Mutating a nanobody against an AMMECR1 domain-containing protein

The target is a bacterial AMMECR1 domain-containing protein: MDIYIKLAKETIKNYLLTKKTLNVPKDLPEELLAKRAGVFICFKNKGELRGCIGTFLPVYANIAEEIINNTIAAATQDHRFIPVSAVELDQLKITIDILSESVRIEDEEINQLDPKIYGIVVKSEDGYKTGLLLPDLEGVDTVEEQVSIACQKAGIDHYVENFFVYKFTVTRHEEK

The starting nanobody, numbered sequentially along its chain, is: EVQLVESGGGLVQAGGSLRLSCVASGITPGSGHLAWYRQPPGNERDWVATIINDRTSYADSVKGRFTVSRDNAKNTLYLQMNSLEPEDTATYYCWDDWNLIWGQGTLVTVSS

Predicted complex (target, then binder):
Amino acid sequence: MDIYIKLAKETIKNYLLTKKTLNVPKDLPEELLAKRAGVFICFKNKGELRGCIGTFLPVYANIAEEIINNTIAAATQDHRFIPVSAVELDQLKITIDILSESVRIEDEEINQLDPKIYGIVVKSEDGYKTGLLLPDLEGVDTVEEQVSIACQKAGIDHYVENFFVYKFTVTRHEEK
Amino acid sequence: EVQLVESGGGLVQAGGSLRLSCVASGITPGSGHLAWYRQPPGNERDWVATIINDRTSYADSVKGRFTVSRDNAKNTLYLQMNSLEPEDTATYYCWDDWNLIWGQGTLVTVSS
């Protein structure tokens, strides 16, 4: 089993049983304990989205802490869904995306992006509105769709407001 | 609409202390996922400290010197900075992980 997936599974099991956040295991690989990145955790139940929360910029000391905290958030704080219950655990499939640093892109480059490879961030010119869309989302086949959806999530009216677009890639860890 | 306003920055001598505040509006008191970042002159923003659900975490460079806390009644995030060093010179930003929004920052200058 992938160590990233194992950590997330141990985290949600511990949280649902004890209501406490798992302490970072001491014997994890250096990549998880020493490096920092934004991390998204997504759950599916029988092929359908059940929760998906993450951090675009890392807000914890390392990737292990990011996974632990974002797993709990995806399971219990995604307002689109009721919190995950213990009876669901065996049916959940976990995806973990480790985000690269983002790079600002210009209009010419936007039309050349492959939305299956690149995720995007949109940010209003004043910096107060931000939206993010992961790469390789089902039903999102063009970068225009990515930009439109990301702006909608950010509350940016892309017909009226100036905004910047950033691209990033993910290293994806999937259950099974 | 969510807004974050930092304050409390200024000029301080090495070894000194400052307390930064980040007042959040437009979010439910106690529900935010707030963190402190800092941007040294000419550099990228670096993570400093996070508090979520009373759990705190710190960058190695500030551990033991900085303390993050929150006051839910005032919807305010604090960063207590002690034993300041010239390397702590930066613009300090509040980050709301939930709403993906930055504050405008408060400048801290630590002189030797």

All structures and outcomes here come from computation, and none has been measured in an experiment.

The first step mutates Pro29 to Asp in the binder's CDR1, and modeling suggests a gain in affinity. The starting design cannot be placed reliably on the target, whereas the mutant can. Asp29 only grazes target His79, which hardly explains the gain. This design becomes the reference, the best so far, on which further mutations are made.

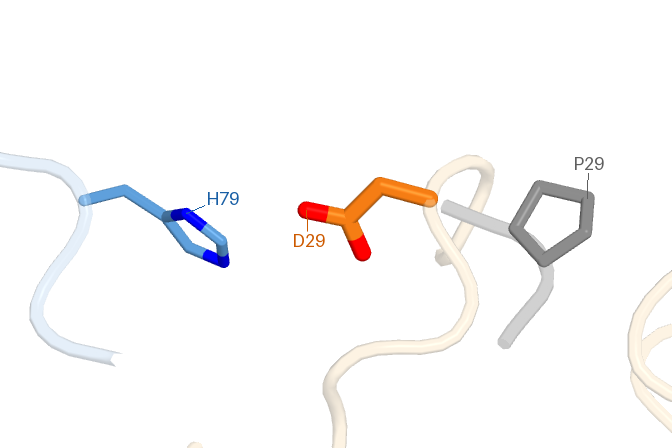
Pro29 to Asp near target His79, with the old binder overlaid on the new pose, the old side chain gray, the new one orange and target residues blue. Only one of the repeated predictions is pictured each time, with dashes for its possible hydrogen bonds; the discussion ignores those that don't recur across predictions.

With Ser57 to Met in CDR2, predicted binding is far worse than for the reference. Serine hydrogen bonds to target Glu65, which methionine's side chain cannot do, and the mutant has no dependable pose. Ser57 stays.

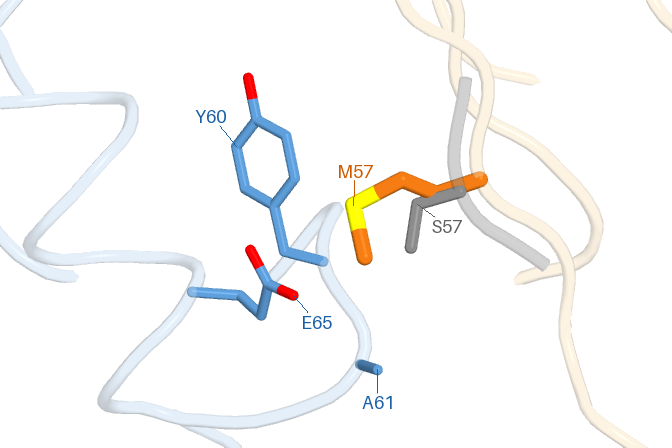
Ser57 to Met, with target Tyr60, Ala61 and Glu65.

Thr50 to Ile in CDR2, together with Ile101 to Asn in CDR3, is expected to lower affinity sharply. Thr50 lies against target Val59 and Tyr60 and hydrogen bonds to the Val59 backbone, while Ile101 merely brushes target Tyr128. The mutant cannot be placed with confidence and is dropped. Losing the threonine hydroxyl is a plausible cause, though neither mutation is tried alone.

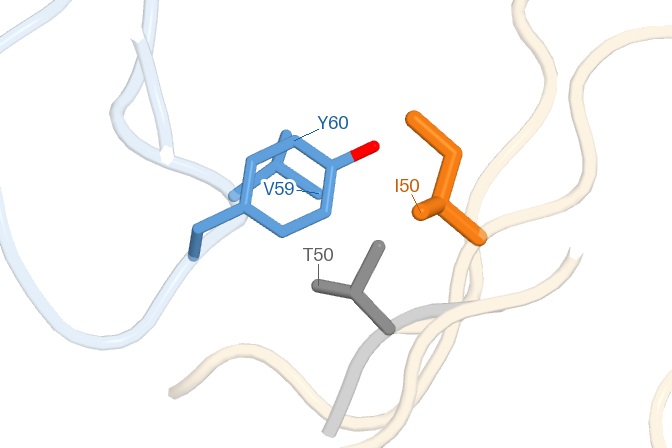
Thr50 to Ile, with target Val59 and Tyr60.

Modeling suggests that mutating Ile52 to Asn in CDR2 brings a large gain in affinity. Isoleucine rests on target Tyr60, whereas asparagine hydrogen bonds to target Gln77, a partner that binder Asn53 gives up. Binder His33 now settles against target Val59 and Tyr60 and hydrogen bonds to the latter. A polar amide seems to suit this spot and may let its neighbors fit better. This is the new reference.

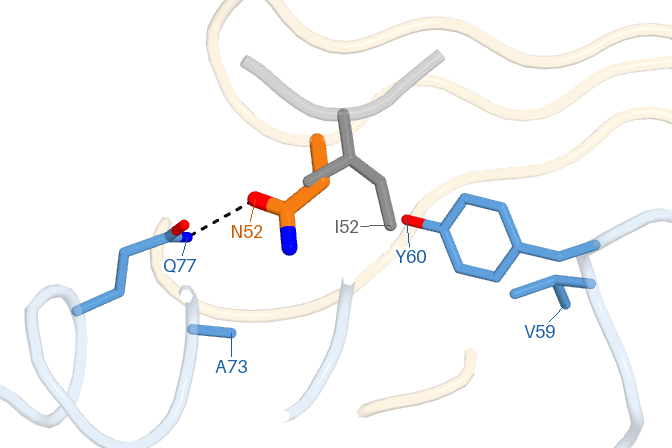
Ile52 to Asn, with target Val59, Tyr60, Ala73 and Gln77.

With Ser57 to Arg, the target is predicted to be engaged less well. Both residues lie against target Tyr60, but arginine loses the hydrogen bond to target Glu65 and forms no salt bridge in its place. Binder Glu1 also comes close to the like charge of target Asp126. The reference is unchanged.

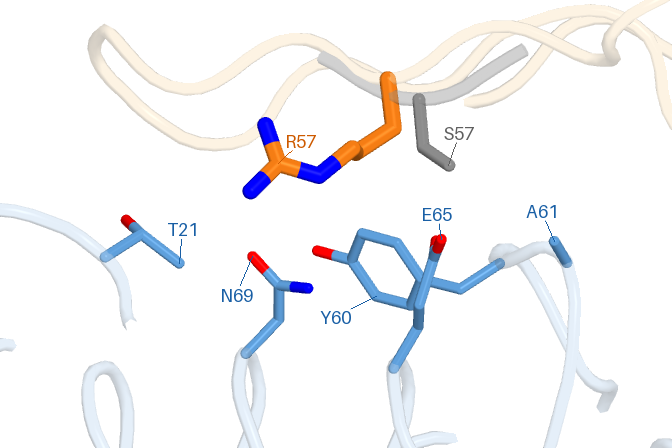
Ser57 to Arg, with target Tyr60, Glu65 and Asn69.

Asp29 to Ser is expected to leave affinity about the same. Either residue makes only glancing contact with target His79, so the negative charge appears dispensable. Asp29 is kept.

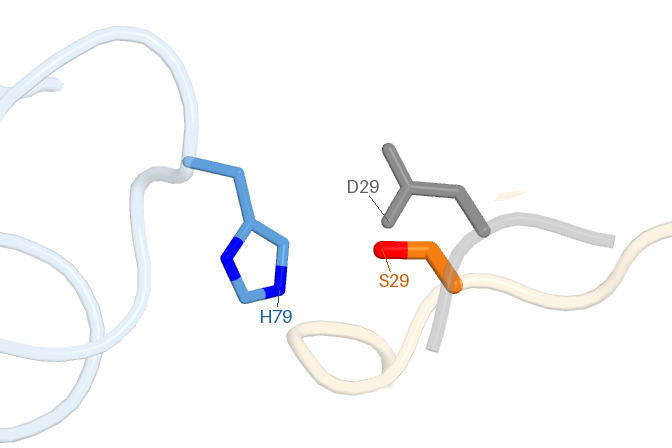
Asp29 to Ser, with target His79.

Upon mutation of Arg55 to Gly in CDR2, the binder loses affinity in the model. Arginine hydrogen bonds to target Asn69 and Gln77 and leans on target Ile72, while glycine makes no lasting contact. Binder Asn52 switches from target Gln77 to Tyr60 and Asn69, and binder Asp54 bonds to target Tyr15, but binder His33 loses its bond to Tyr60 and its contact with Val59. The new bonds apparently fall short of the losses, and Arg55 stays.

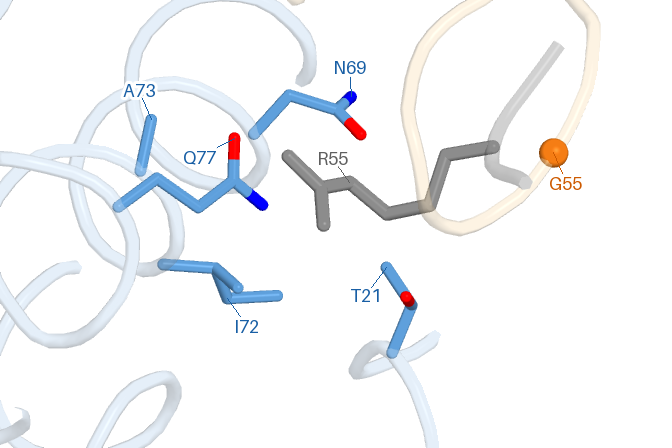
Arg55 to Gly, with target Asn69, Ile72 and Gln77.

With His33 to Ile in CDR1 and Asn99 to His in CDR3, predicted binding roughly matches the reference. His33 touches target Thr55, Val59 and Tyr60 and hydrogen bonds to target Tyr60 and Asn70, whereas isoleucine keeps only the Thr55 contact. Position 99 skims target Thr130 either way. Binder Ile101 now nestles against target Tyr128, which may compensate. The pair is not adopted.

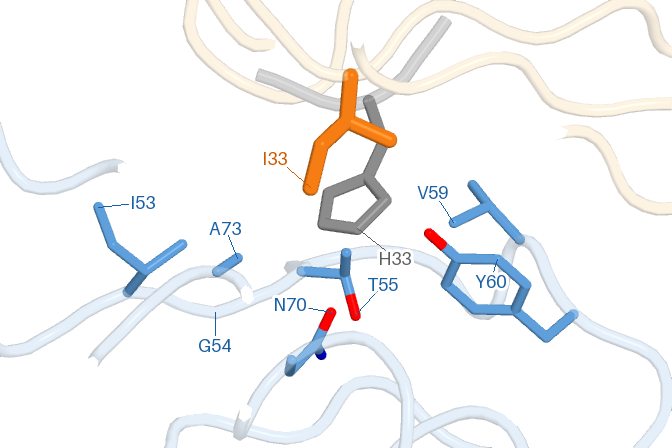
His33 to Ile, with target Thr55, Val59, Tyr60 and Asn70.

Ser57 to Asn with Asn99 to Phe is expected to weaken binding greatly. Asn57 still rests on target Tyr60 but lacks the bond to target Glu65, and Phe99 hardly reaches target Thr130, probably leaving its hydrophobic ring exposed. Either mutation could be responsible, and both are discarded.

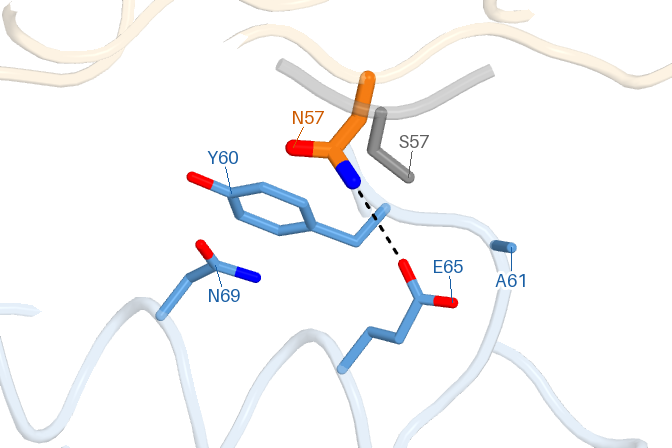
Ser57 to Asn, with target Tyr60, Glu65 and Asn69.

Modeling suggests that Ser57 to His, combined with Asp97 to Asn in CDR3, raises affinity. His57 lies on target Tyr60 without bonding to Glu65, so that bond is not essential here. Asp97 hydrogen bonds to the backbone of target Phe56 and Leu57, and Asn97 to that of target Gly54 and Phe56, both resting on target Thr55. An amide can donate as well as accept hydrogen bonds, which may suit this stretch of backbone. Elsewhere, binder Arg55 gains a bond to the backbone of target Thr21, while binder His33 and Asn52 lose theirs to target Asn70 and Gln77, respectively. The credit cannot be divided, and both mutations enter the reference.

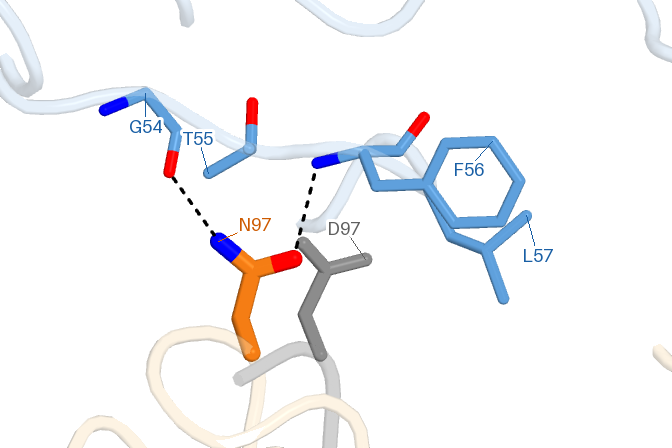
Asp97 to Asn, with target Gly54, Thr55, Phe56 and Leu57.

With Trp95 to Tyr and Asn99 to Asp in CDR3, modeled binding is worse than for the reference. Tyrosine keeps tryptophan's contact with target Leu57 and adds target Val59, while position 99 still just brushes target Thr130. However, binder Asn97 loses its hydrogen bond to the target Phe56 backbone, and the backbone of binder Leu100 loses its bond to Thr130. The pair seems to unsettle the loop and is not kept.

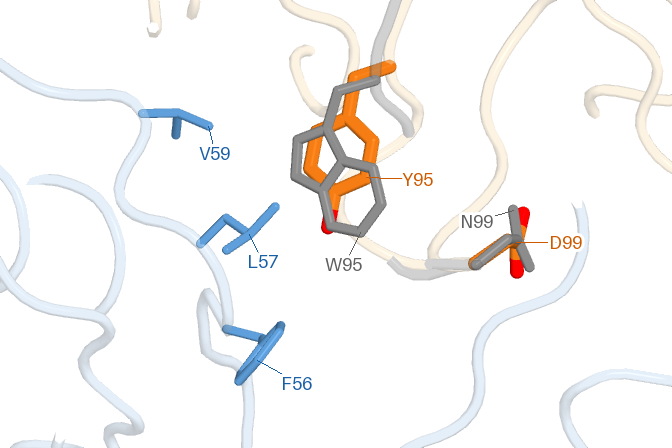
Trp95 to Tyr and Asn99 to Asp, with target Phe56, Leu57 and Val59.

His33 to Ile together with Arg55 to Gly is expected to raise affinity. Ile33 gives up histidine's bond to target Tyr60 and only lightly touches the surrounding surface. Gly55 drops arginine's contacts, which in this reference are with target Thr21 and Asn23. In return, binder Asn53 settles against target Gln77, and binder Asp54 both rests on and hydrogen bonds to target Tyr15. Neither mutation helped in its earlier setting, so their value seems to depend on context, perhaps because arginine has already left target Asn69 and Gln77. Both are carried forward.

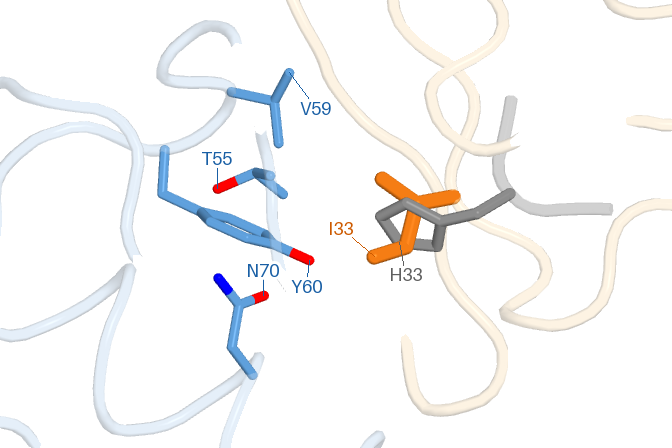
His33 to Ile, with target Thr55, Val59, Tyr60 and Asn70.

Upon mutation of Asn53 to Arg in CDR2, the binder retains its modeled affinity. Arginine still lies against target Gln77 but lacks asparagine's hydrogen bond to it, so that bond appears to add little. Asn53 remains.

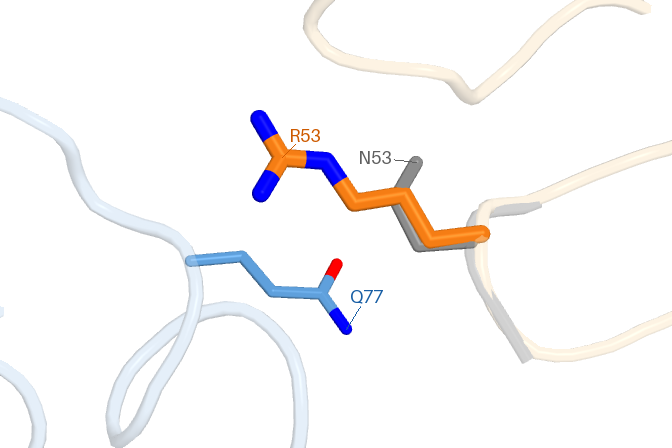
Asn53 to Arg, with target Gln77.

With Gly30 to Glu in CDR1 and Asn52 to Gly, predicted binding falls far below the reference. Glu30 loses a faint contact with target His79, and Gly52 cannot make asparagine's hydrogen bonds to target Tyr60 and Asn69. Binder Asp54 also lets go of target Tyr15 and Gln77, although binder Leu100 gains contact with target Leu132. Asn52 may help hold CDR2 in place, but its role is not isolated here. The pair is dropped.

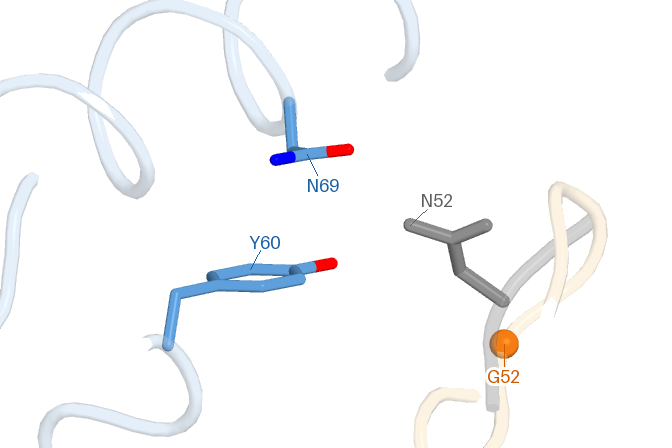
Asn52 to Gly, with target Tyr60 and Asn69.

Asn52 to Asp with Ile101 to Trp is expected to lower affinity. Aspartate keeps the hydrogen bond to target Tyr60 but not to target Asn69, possibly because it cannot act as a donor, and binder His57 loses its own bond to Asn69. Trp101, despite its size, only grazes target Tyr128. The reference stands.

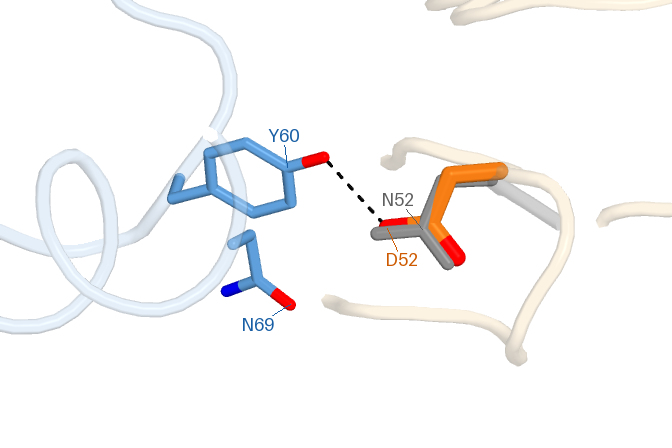
Asn52 to Asp, with target Tyr60 and Asn69.

The best design overall carries Pro29 to Asp, His33 to Ile, Ile52 to Asn, Arg55 to Gly, Ser57 to His and Asp97 to Asn. It has a confidently modeled interface and is predicted to bind far better than the start: EVQLVESGGGLVQAGGSLRLSCVASGITDGSGILAWYRQPPGNERDWVATINNDGTHYADSVKGRFTVSRDNAKNTLYLQMNSLEPEDTATYYCWDNWNLIWGQGTLVTVSS

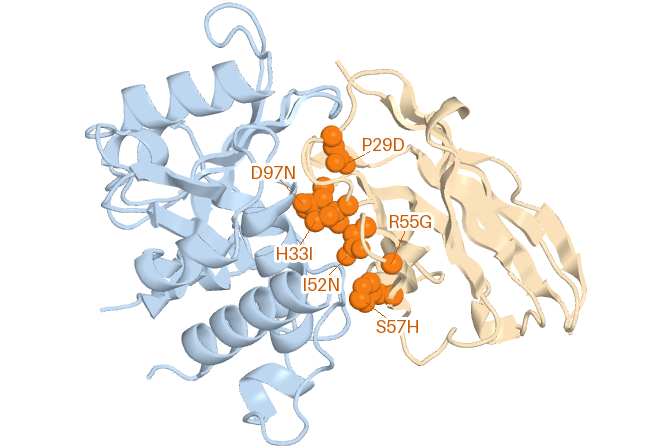
The final complex, with the target pale blue, the binder pale orange and side chains that differ from the start as orange spheres.

The predictions favor a binder that covers the target loop from Phe56 to Ala61 with aromatic and nonpolar side chains while hydrogen bonding to its backbone. Binder Trp95 and Trp102 cover target Leu57, Trp47 and Thr50 lie on target Val59 and Tyr60, and Tyr37, Trp47 and Thr50 supply the backbone bonds. Nearby, binder Asn97 bonds to the target Gly54 backbone, and Leu100 rests on target Phe56, Thr130 and Gly131.

In CDR2, the predictions favor polar side chains: a neutral amide at 52 and histidine at 57 for target Tyr60 and Asn69, and aspartate at 54 for target Tyr15 and Gln77. Ile33 and Gly55 are favored as a pair in this setting, while binder positions 29 and 53 tolerate the alternatives tried. The models argue against isoleucine at 52 and the long methionine or arginine at 57. Less certainly, since these changes came in pairs, they discourage removing the Thr50 hydroxyl, shrinking Trp95, placing glycine or aspartate at 52, and adding bulky aromatics at 99 or 101, where the target is scarcely within reach.